# Sequence changes in an antibody Fv against SigJ

The target is SigJ, an ECF RNA polymerase sigma factor from Streptomyces.

SigJ sequence: MSKVEEFEELRPLLFSIAYRILGSVGEAEDAVQETWLRFDTSATRPVSAKGFLSATVTRIAIDVLRSARVRREKYVGPCCPSRS

Starting Fv, heavy chain (HC) and light chain (LC), each numbered sequentially: VH: EVQLQESGPSLVKPSQTLSLTCSVTGDSVTDEAWSWIRKFPGNKLEYMGYIDPLGNTFYHPSLKSRISITRDTSKNQHYLQLSSVTTEDTATYYCANILGDYWGEGTLVTVSA VL: DIVLTQSPATLSVTPGDSVSLSCRASQSVYDELHWYQQKSHESPRLLIKYASTLESGIPSRFSGSGSGTDFTLSINSVETEDFGMYFCQQGYGDLTTFGGGTKLEIK

Backbone model:
């Protein structure tokens, strides 16, 4: 079975995982796409594609969620007044 | 702020089942993937497995016949069961999220006759 | 299994020294390599994710580099709070594994 065929069989699962974490169709699709890129660029196949892909999409989705939260928390008050 | 706390017995007899609970408290991080990791005497870490947001589990192959990770989302808890323990299962057991940025404090479990 | 070999096993330094810790993978893990610190009586703490990304809240004296099979954790100007164990972890294989650790201790 090719990498593409293997991935496409698992895509609905991967989307479900990402959507459960992110709650956004667009962000979940982005996470699934990033998961594909990591799978496709691999020189070797994992022993369990389901295990690798599920772990990968979960890590990506949670990392996205955490990064967005960090950006909002670091975006403190307005910058200094304009210069003359 | 998410906090994880392991609980369970600190002493288990050989051939029994080790059972641990991880309680998650703090903000609304309830649909993560949850892992169990153990540290043996001598500082060797072993990733035991995880449960994902859909309830699917993945286990270390050497443990697959003895391990069970389950969860109760209404209690914000997940559980480790390891059956047929031996003295080689003596370790500090940690729960963590899959990214490894939240860890419990760890609990030492000694398996001794 | 993907084996991670950390070296040296022990590194004795004086505060203020700059150090590098090595992690070598038995096969390519691309950038799926993460670094943890564990001090005595504490839980592991994530320092570096994806080989080189500093985790939020970690001091900038820590940095990571490498890809594929050879990775390095660097500490610029070691402080007394930095002594303890350092582990690498790969998240690429279908089975996550840890290195054996490097102990950073005071000379």
């Amino acid at each position: 079975m090719s990498k593409v065929e293997e991935f496409e069989e698992l895509r609905p699962l991967l989307f479900s995982i990402a959507y459960r974490i992110l709650g956004s169709v667009g962000e979940a699709e982005d996470a699934v796409q990033e998961t594909w890129l990591r799978f496709d660029t691999s020189a070797t196949r994992p022993v369990s594609a389901k295990g690798f892909l599920s772990a990968t999409v979960t890590r990506i989705a949670i990392d996205v969620l955490r990064s967005a939260r960090v950006r909002r928390e670091k975006y403190v008050g307005p910058c200094c007044p304009s210069r003359s | 702020e998410v906090q994880l706390q392991e609980s369970g017995p600190s002493l288990v007899k050989p051939s029994q089942t080790l059972s641990l609970t991880c309680s998650v408290t703090g903000d609304s991080v309830t649909d993560e993937a949850w892992s169990w990791i153990r540290k043996f005497p001598g500082n060797k870490l072993e990733y035991m497995g995880y449960i994902d947001p859909l309830g699917n589990t993945f286990y270390h192959p050497s443990l697959k016949s003895r391990i069970s990770i389950t969860r109760d989302t209404s209690k914000n808890q997940h559980y480790l069961q390891l059956s047929s323990v031996t003295t080689e299962d003596t370790a500090t057991y940690y729960c963590a999220n899959i990214l490894g940025d939240y860890w419990g404090e760890g609990t030492l479990v000694t398996v001794s006759a | 299994d993907i084996v991670l070999t950390q070296s040296p096993a022990t590194l004795s330094v004086t505060p203020g020294d700059s150090v590098s810790l090595s992690c070598r993978a038995s096969q390519s893990v691309y950038d799926e390599l993460h670094w943890y610190q564990q001090k005595s009586h504490e839980s592991p703490r994530l320092l570096i994710k994806y080989a080189s990304t500093l985790e939020s809240g970690i001091p900038s004296r820590f940095s990571g580099s490498g890809s594929g099979t050879d990775f390095t954790l660097s500490i610029n100007s070691v402080e007394t709070e930095d002594f303890g164990m350092y582990f690498c972890q790969q998240g690429y294989g279908d089975l996550t594994t840890f290195g054996g650790g490097t102990k950073l201790e005071i000379k």

All structures described here were modelled, and all changes in binding were predicted; nothing was measured.

## CDR-H2, CDR-L3 and the end of CDR-H3

The first design had tryptophan in place of HC Pro53 and asparagine in place of LC Tyr92. Together these edits were computed to be strongly unfavorable, so the starting Fv remained the baseline. Pro53, in CDR-H2, had packed against Arg20 and Ile21 of SigJ. Tyr92, in CDR-L3, had hydrogen-bonded to Ser42 and packed against Ser42 and Phe52. The model could not place either new side chain reliably. Size may be the reason, since tryptophan is much bulkier than proline and asparagine much smaller than tyrosine.

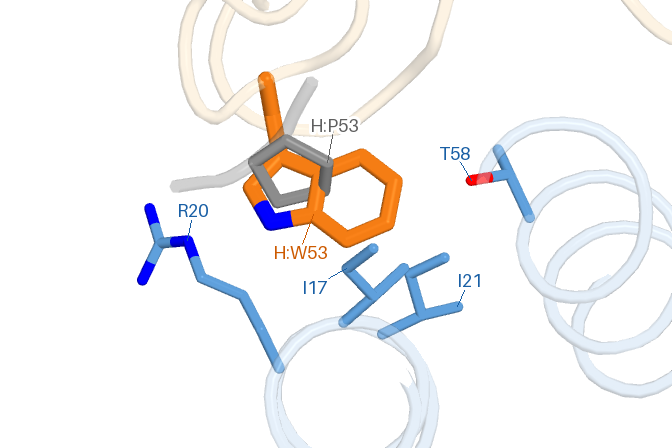
Tryptophan in place of HC Pro53, near Ile17, Arg20, Ile21 and Thr58 of SigJ, with the old side chain gray, the new one orange and the target blue. Throughout, dashed lines are the polar contacts of just the one model drawn; the text goes by what most predictions agree on, which may be fewer bonds.

The second design carried serine in place of HC Asp101 and alanine in place of HC Tyr102. The pair was computed to be unfavorable, and the baseline did not change. Both residues lie in CDR-H3 and had met Arg66 of SigJ, Asp101 through a salt bridge and Tyr102 by packing. Neither replacement had a dependable position in the model. Serine has no charge to offer an arginine and alanine has little surface, which probably weakened this contact.

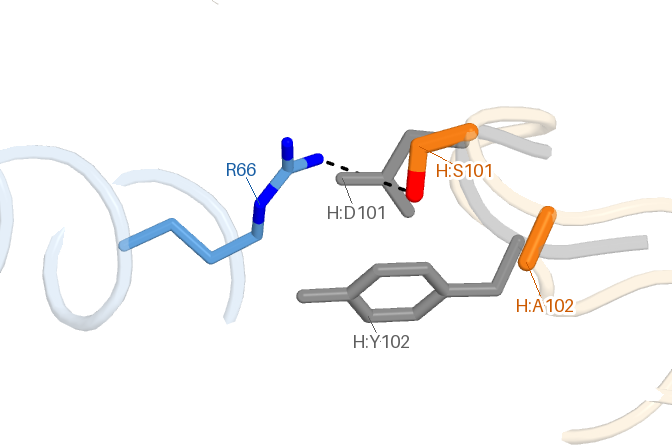
Serine in place of HC Asp101 and alanine in place of HC Tyr102, near Arg66 of SigJ.

## CDR-H3 and the light-chain loops

Next came phenylalanine in place of HC Ile98 and asparagine in place of LC Tyr30, computed to be strongly favorable as a pair. Both edits were carried into the new baseline. In CDR-H3, Ile98 had packed on Thr58 and Arg59 of SigJ; Phe98 reached Ala55 and Ile62 as well. In CDR-L1, Tyr30 had hydrogen-bonded to the backbone of Thr41 and Ala43 and packed on Ser42, whereas Asn30 held no lasting contact. Packing by HC Tyr102 on Arg66 and by LC Tyr92 on Ser42 also disappeared. The larger aromatic surface of Phe98 may have outweighed these losses, though the edits were not separated.

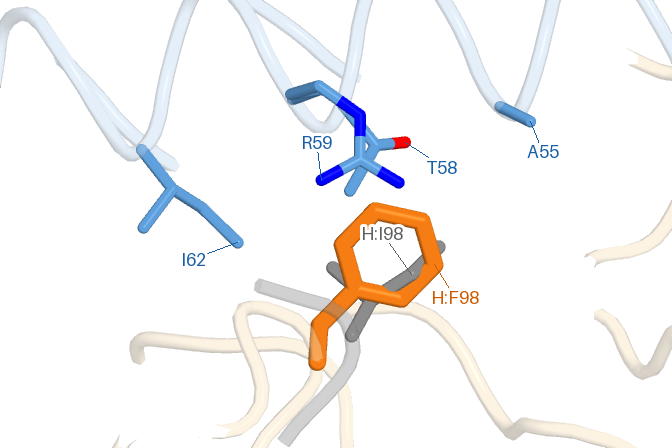
Phenylalanine in place of HC Ile98, near Ala55, Thr58, Arg59 and Ile62 of SigJ.

With arginine in place of LC Tyr92 and asparagine in place of LC Asp94, the next design was computed to be unfavorable, and the baseline stood. Both positions are in CDR-L3. Tyr92 had hydrogen-bonded to Ser42 and packed on Phe52; Arg92 instead hydrogen-bonded to the backbone of Arg38. Asp94 had packed on Gly51 and Phe52, while Asn94 made only light contact with Pro46, Val47, Ser48 and Phe52. Bringing a positive charge close to Arg38 of SigJ may have been costly.

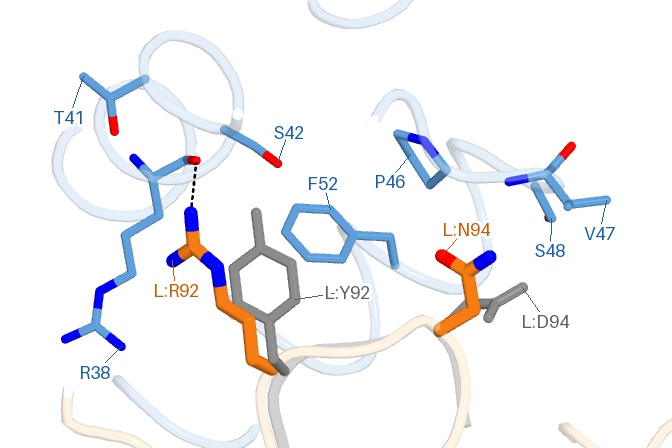
Arginine in place of LC Tyr92 and asparagine in place of LC Asp94, near Arg38, Thr41, Ser42, Pro46, Val47, Ser48 and Phe52 of SigJ.

## CDR-H1, CDR-H2 and the Asp63–Arg66 region

Arginine in place of HC Glu32 and arginine in place of HC Leu54 were computed to be strongly unfavorable together, and neither was kept. Glu32, in CDR-H1, had packed on Ile62 of SigJ. Leu54, in CDR-H2, had packed on Ser16, Ile17 and Arg20. The new arginines could not be positioned with confidence. At position 54, a likely problem was a positive charge replacing a greasy side chain beside Arg20.

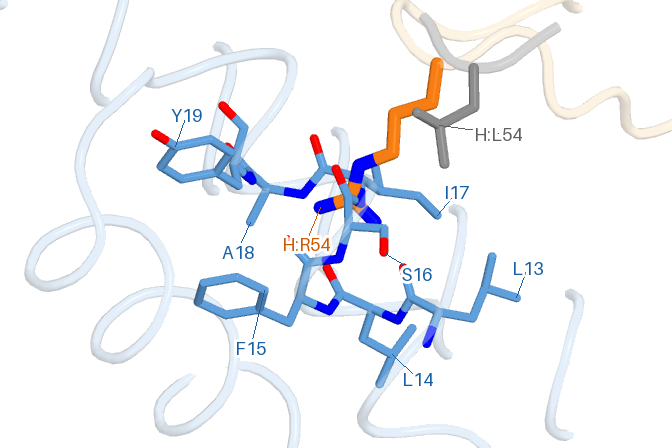
Arginine in place of HC Leu54, laid onto the earlier design's pose, near SigJ residues Leu13 to Tyr19.

The following design had glutamine in place of HC Asp101 and leucine in place of LC Tyr50, a combination computed to be strongly unfavorable; the baseline was retained. Gln101 replaced the salt bridge to Arg66 with a hydrogen bond. In CDR-L2, Tyr50 had hydrogen-bonded to Asp63 of SigJ, and Leu50 found no stable partner. Two contacts appeared, HC Tyr102 packing on Arg66 and LC Tyr92 hydrogen-bonding to the backbone of Thr44, yet the prediction still fell. Both edits removed polar or charged groups that had matched the target, a plausible cause.

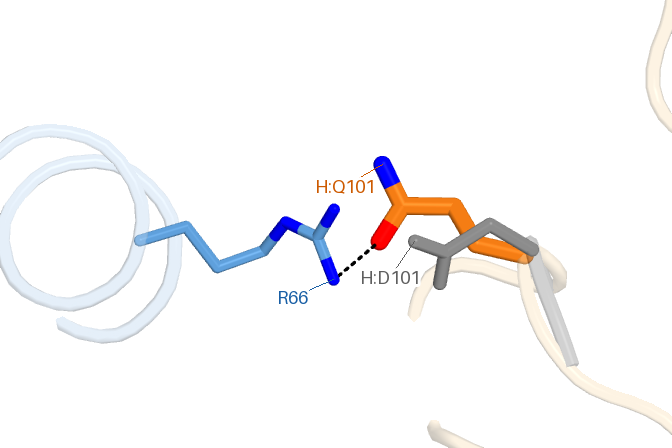
Glutamine in place of HC Asp101, near Arg66 of SigJ.

Glutamine in place of HC Pro53 was then paired with glutamine in place of LC Tyr50. This design, too, was computed to be strongly unfavorable and was set aside. Gln53 still packed on Arg20 and Ile21 and added a hydrogen bond from its own backbone to Arg20. Gln50, by contrast, lost the hydrogen bond to Asp63 and touched nothing consistently. The loss at LC position 50 may have contributed, but the pair leaves the share of each edit open.

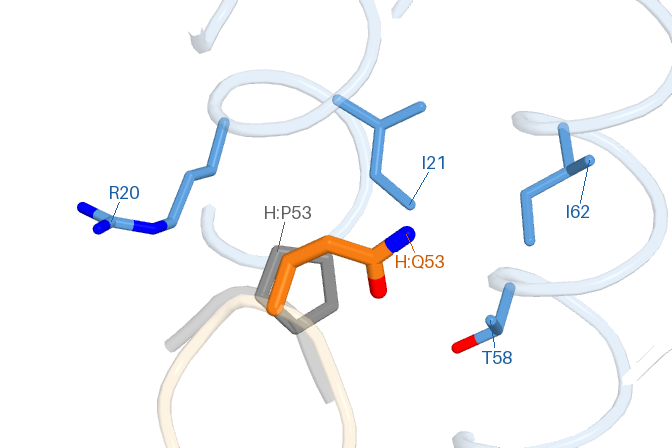
Glutamine in place of HC Pro53, near Arg20, Ile21, Thr58 and Ile62 of SigJ.

## CDR-L1, CDR-L3 and their heavy-chain neighbors

Tyrosine in place of LC Asn30, restoring the starting residue, and serine in place of LC Gly91 were computed to be favorable together. Both entered the baseline. Tyr30 only grazed Thr41, Ser42 and Ala43 of SigJ. In CDR-L3, Gly91 had lightly touched Arg59, while Ser91 hydrogen-bonded to it and packed on it. The backbone of HC Pro53 also gained a hydrogen bond to Arg20. Serine's hydroxyl, absent from glycine, probably suited the polar arginine.

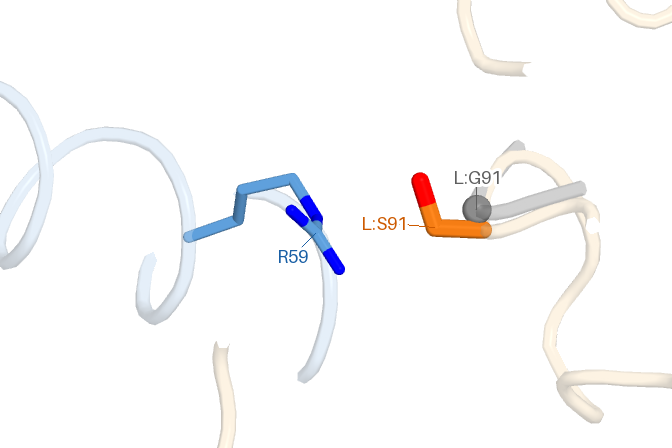
Serine in place of LC Gly91, near Arg59 of SigJ.

Valine in place of HC Leu54 and threonine in place of HC Asp101 made up the next design, computed to be strongly unfavorable, and the baseline held. Val54 kept the packing on Ser16, Ile17 and Arg20. Thr101 lost the salt bridge and merely brushed Arg66. LC Tyr30 gained a hydrogen bond to the backbone of Ala43, while LC Lys49 came close to Arg66, like charge facing like. Loss of the negative charge at position 101 is a reasonable partial explanation.

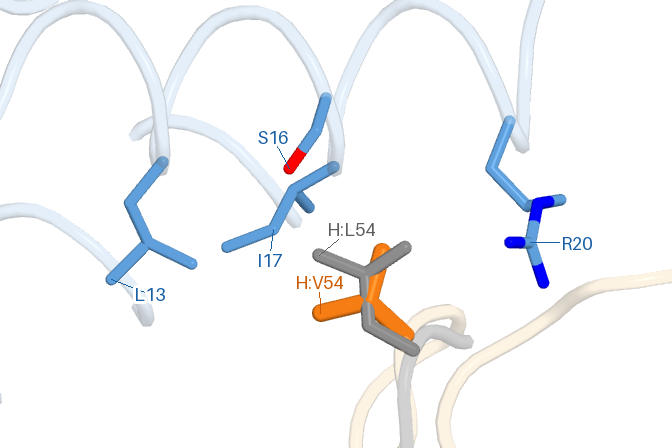
Valine in place of HC Leu54, near Leu13, Ser16, Ile17 and Arg20 of SigJ.

In CDR-L3, aspartate in place of LC Gly93 and asparagine in place of LC Asp94 were computed to be strongly unfavorable as a pair. Neither was carried forward. Gly93 had made slight contact with Phe52 of SigJ, which Asp93 did not keep. Asp94 had hydrogen-bonded to the backbone of Ser48 and packed on Gly51 and Phe52; Asn94 retained only the packing on Gly51. The thinner contact around Phe52 may have mattered, although it seems modest for so large a predicted drop.

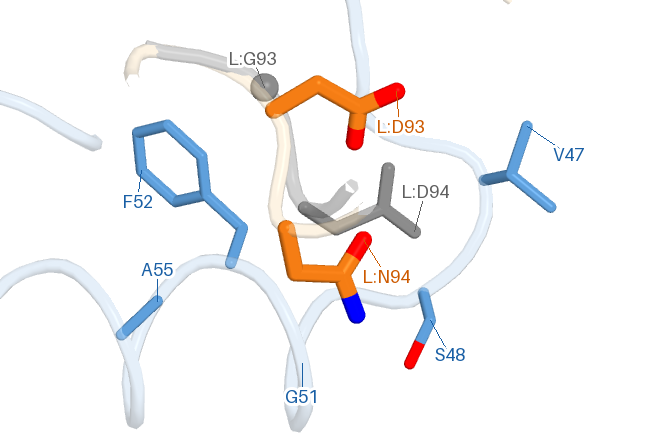
Aspartate in place of LC Gly93 and asparagine in place of LC Asp94, near Val47, Ser48, Gly51, Phe52 and Ala55 of SigJ.

## CDR-H2 revisited, with CDR-L3 and CDR-H3

Arginine in place of HC Pro53 and phenylalanine in place of HC Leu54 were computed to be strongly unfavorable together, leaving the baseline as it was. Pro53 had packed on Arg20 and Ile21 and hydrogen-bonded to Arg20 through its backbone, and Leu54 had packed on Ser16, Ile17 and Arg20. Neither new side chain settled into a trustworthy position. Repulsion between Arg53 and Arg20 of SigJ was one probable difficulty.

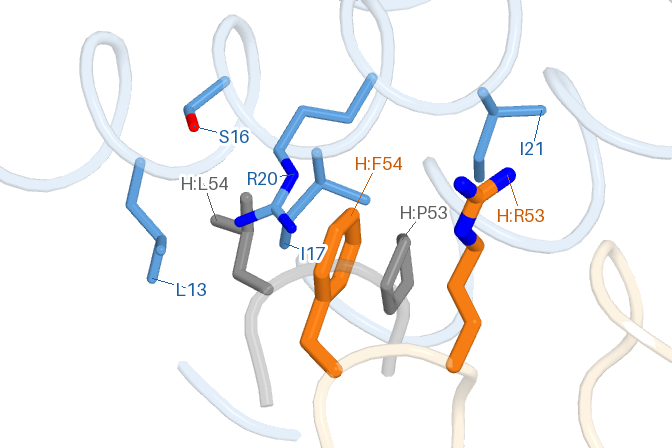
Arginine in place of HC Pro53 and phenylalanine in place of HC Leu54, near Leu13, Ser16, Ile17, Arg20 and Ile21 of SigJ.

Phenylalanine in place of HC Leu54 was tried again, now with tryptophan in place of LC Tyr92. The result was computed to be strongly unfavorable, and the baseline persisted. Phe54 packed on the same three residues as leucine had. Trp92 packed on Arg38, Ser42 and Phe52 but gave up the hydrogen bond to Ser42. HC Tyr102 gained packing on Arg66, and HC Phe58 lost its packing on Ser54. The missing hydrogen bond may have counted, but these contacts do not fully account for the size of the fall.

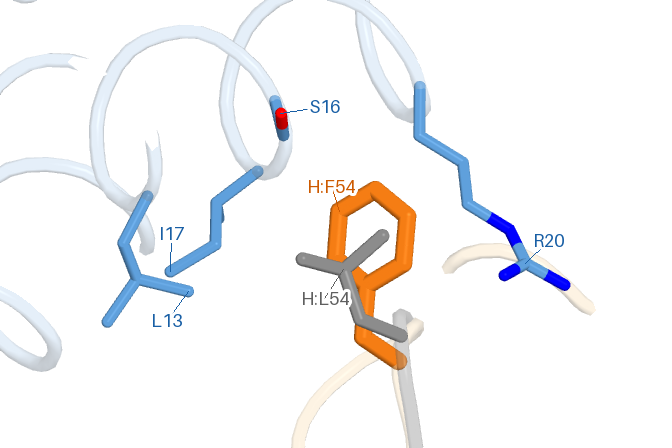
Phenylalanine in place of HC Leu54, near Leu13, Ser16, Ile17 and Arg20 of SigJ.

Serine in place of HC Pro53 and leucine in place of HC Phe98 were also computed to be strongly unfavorable, and both were dropped. Ser53 still packed on Arg20 and Ile21, but exchanged the backbone hydrogen bond to Arg20 for a side-chain one to the backbone of Ile17. Leu98 lost Ile62. LC Tyr50 stopped packing on Arg59 and Asp63, and LC Ser91 lost its hydrogen bond to Arg59. Gains elsewhere included a salt bridge from HC Asp31 to Arg20, a hydrogen bond from HC Tyr50 to the backbone of Gly51, and packing by LC Tyr30 on Ser42. Leucine's smaller, non-aromatic surface may have filled the site less well.

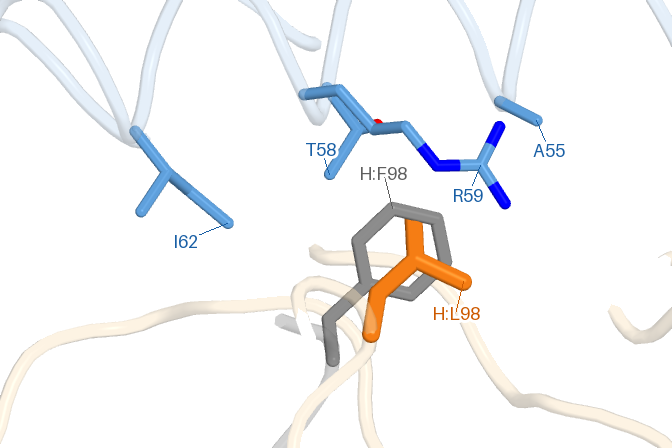
Leucine in place of HC Phe98, near Ala55, Thr58, Arg59 and Ile62 of SigJ.

## The Gly51–Ala55 surface and CDR-H1

Leucine in place of HC Tyr50 and leucine in place of HC Phe58 were computed to be strongly unfavorable, with no change of baseline. Both positions belong to CDR-H2. Tyr50 had hydrogen-bonded to the backbone of Ala55 and packed on that residue; Phe58 had packed on Gly51 and Ser54. The leucines could not be located with confidence. Leucine's side chain cannot form the hydrogen bond and lacks an aromatic ring, so both sites probably lost something useful.

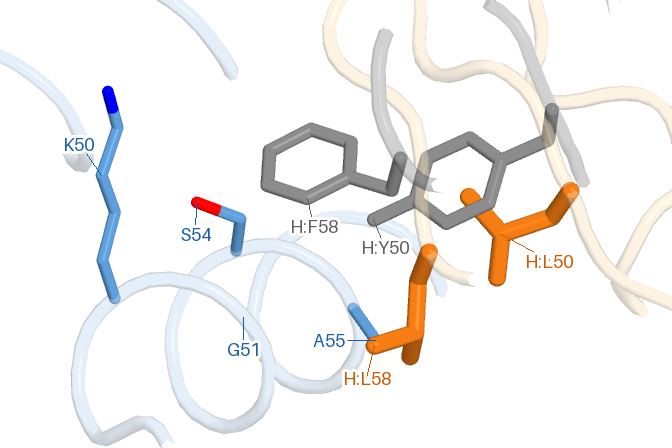
Leucine in place of HC Tyr50 and leucine in place of HC Phe58, near Lys50, Gly51, Ser54 and Ala55 of SigJ.

Isoleucine in place of HC Val29 and phenylalanine in place of HC Tyr50 were computed to be unfavorable, and the baseline was kept. Position 29, in CDR-H1, had no steady contact with SigJ before or after. Phe50 still packed on Ala55 but lost the hydrogen bond to its backbone, while the backbone of LC Ser91 gained one to Arg59. The absent tyrosine hydroxyl is the likeliest visible cause.

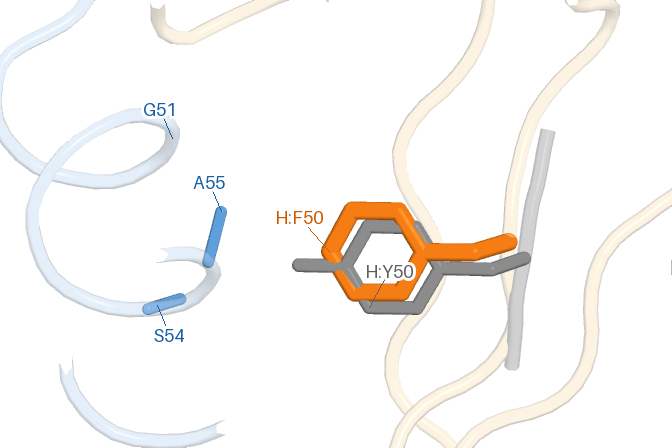
Phenylalanine in place of HC Tyr50, near Gly51, Ser54 and Ala55 of SigJ.

Glycine in place of HC Glu32 and serine in place of LC Thr96 were computed to be favorable together, and both joined the baseline. Neither position, in CDR-H1 and CDR-L3 respectively, held a steady contact with SigJ before or after the change. The contacts therefore do not explain the gain, nor show which edit was responsible.

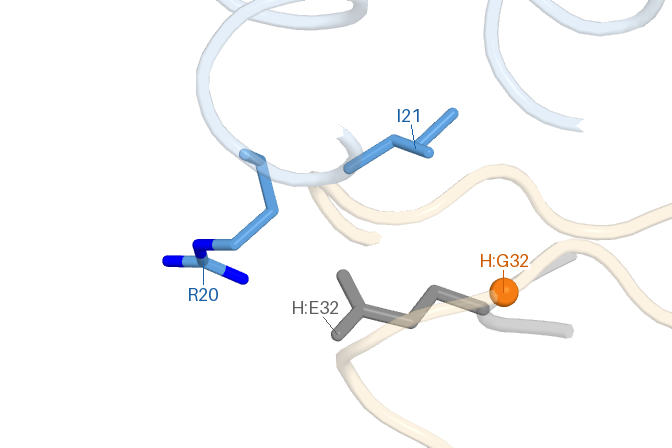
Glycine in place of HC Glu32, near Arg20 and Ile21 of SigJ.

Tyrosine in place of HC Asn56 and serine in place of HC Phe58 were computed to be unfavorable, and the baseline was unchanged. Asn56, in CDR-H2, had barely met Leu13 of SigJ; Tyr56 packed on it. Ser58, however, lost the packing on Gly51 and Ser54. Serine is small and polar, so it probably could not replace the broad aromatic face of phenylalanine.

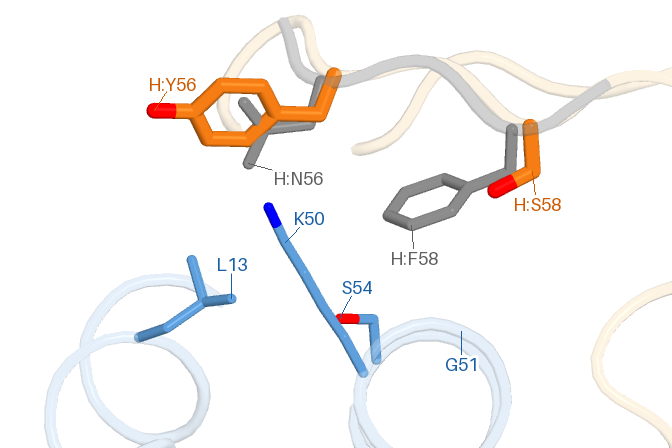
Tyrosine in place of HC Asn56 and serine in place of HC Phe58, near Leu13, Lys50, Gly51 and Ser54 of SigJ.

## The best design

The best design overall was the one that introduced HC Gly32 and LC Ser96. It also carried HC Phe98 and LC Ser91, and had Tyr30 back in the LC. Against the starting Fv it was computed to be strongly favorable.

Best Fv, HC and LC: VH: EVQLQESGPSLVKPSQTLSLTCSVTGDSVTDGAWSWIRKFPGNKLEYMGYIDPLGNTFYHPSLKSRISITRDTSKNQHYLQLSSVTTEDTATYYCANFLGDYWGEGTLVTVSA VL: DIVLTQSPATLSVTPGDSVSLSCRASQSVYDELHWYQQKSHESPRLLIKYASTLESGIPSRFSGSGSGTDFTLSINSVETEDFGMYFCQQSYGDLSTFGGGTKLEIK

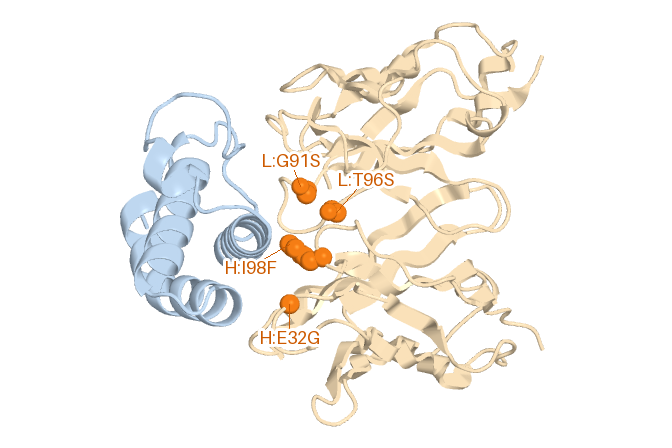
The whole final complex, with SigJ pale blue, the Fv pale orange and the side chains that differ from the start shown as orange spheres.

## What SigJ wants from a binder

The predictions favor an aromatic side chain at HC position 98, where phenylalanine covered Ala55, Thr58, Arg59 and Ile62. They also favor keeping Tyr50, for its packing and hydrogen bond at Ala55, and Phe58, for its packing on Gly51 and Ser54. Near Ser16, Ile17 and Arg20, HC Pro53 and Leu54 outperformed every design that altered them, even where packing survived, so bulk, charge and polarity there all look risky.

SigJ's arginines call for matched partners. An acid at HC position 101 is favored opposite Arg66, and LC Ser91 suits Arg59. LC Tyr50, facing Arg59 and Asp63, and LC Tyr92, facing Ser42 and Phe52, are best left as tyrosines, and LC Asp94 is best left as an acid. Adding arginines to the binder near Arg20 or Arg38 is best avoided.

These lessons remain provisional, because every design changed two residues at once and no edit was tested alone. The gain that came with HC Gly32 and LC Ser96 is the least understood.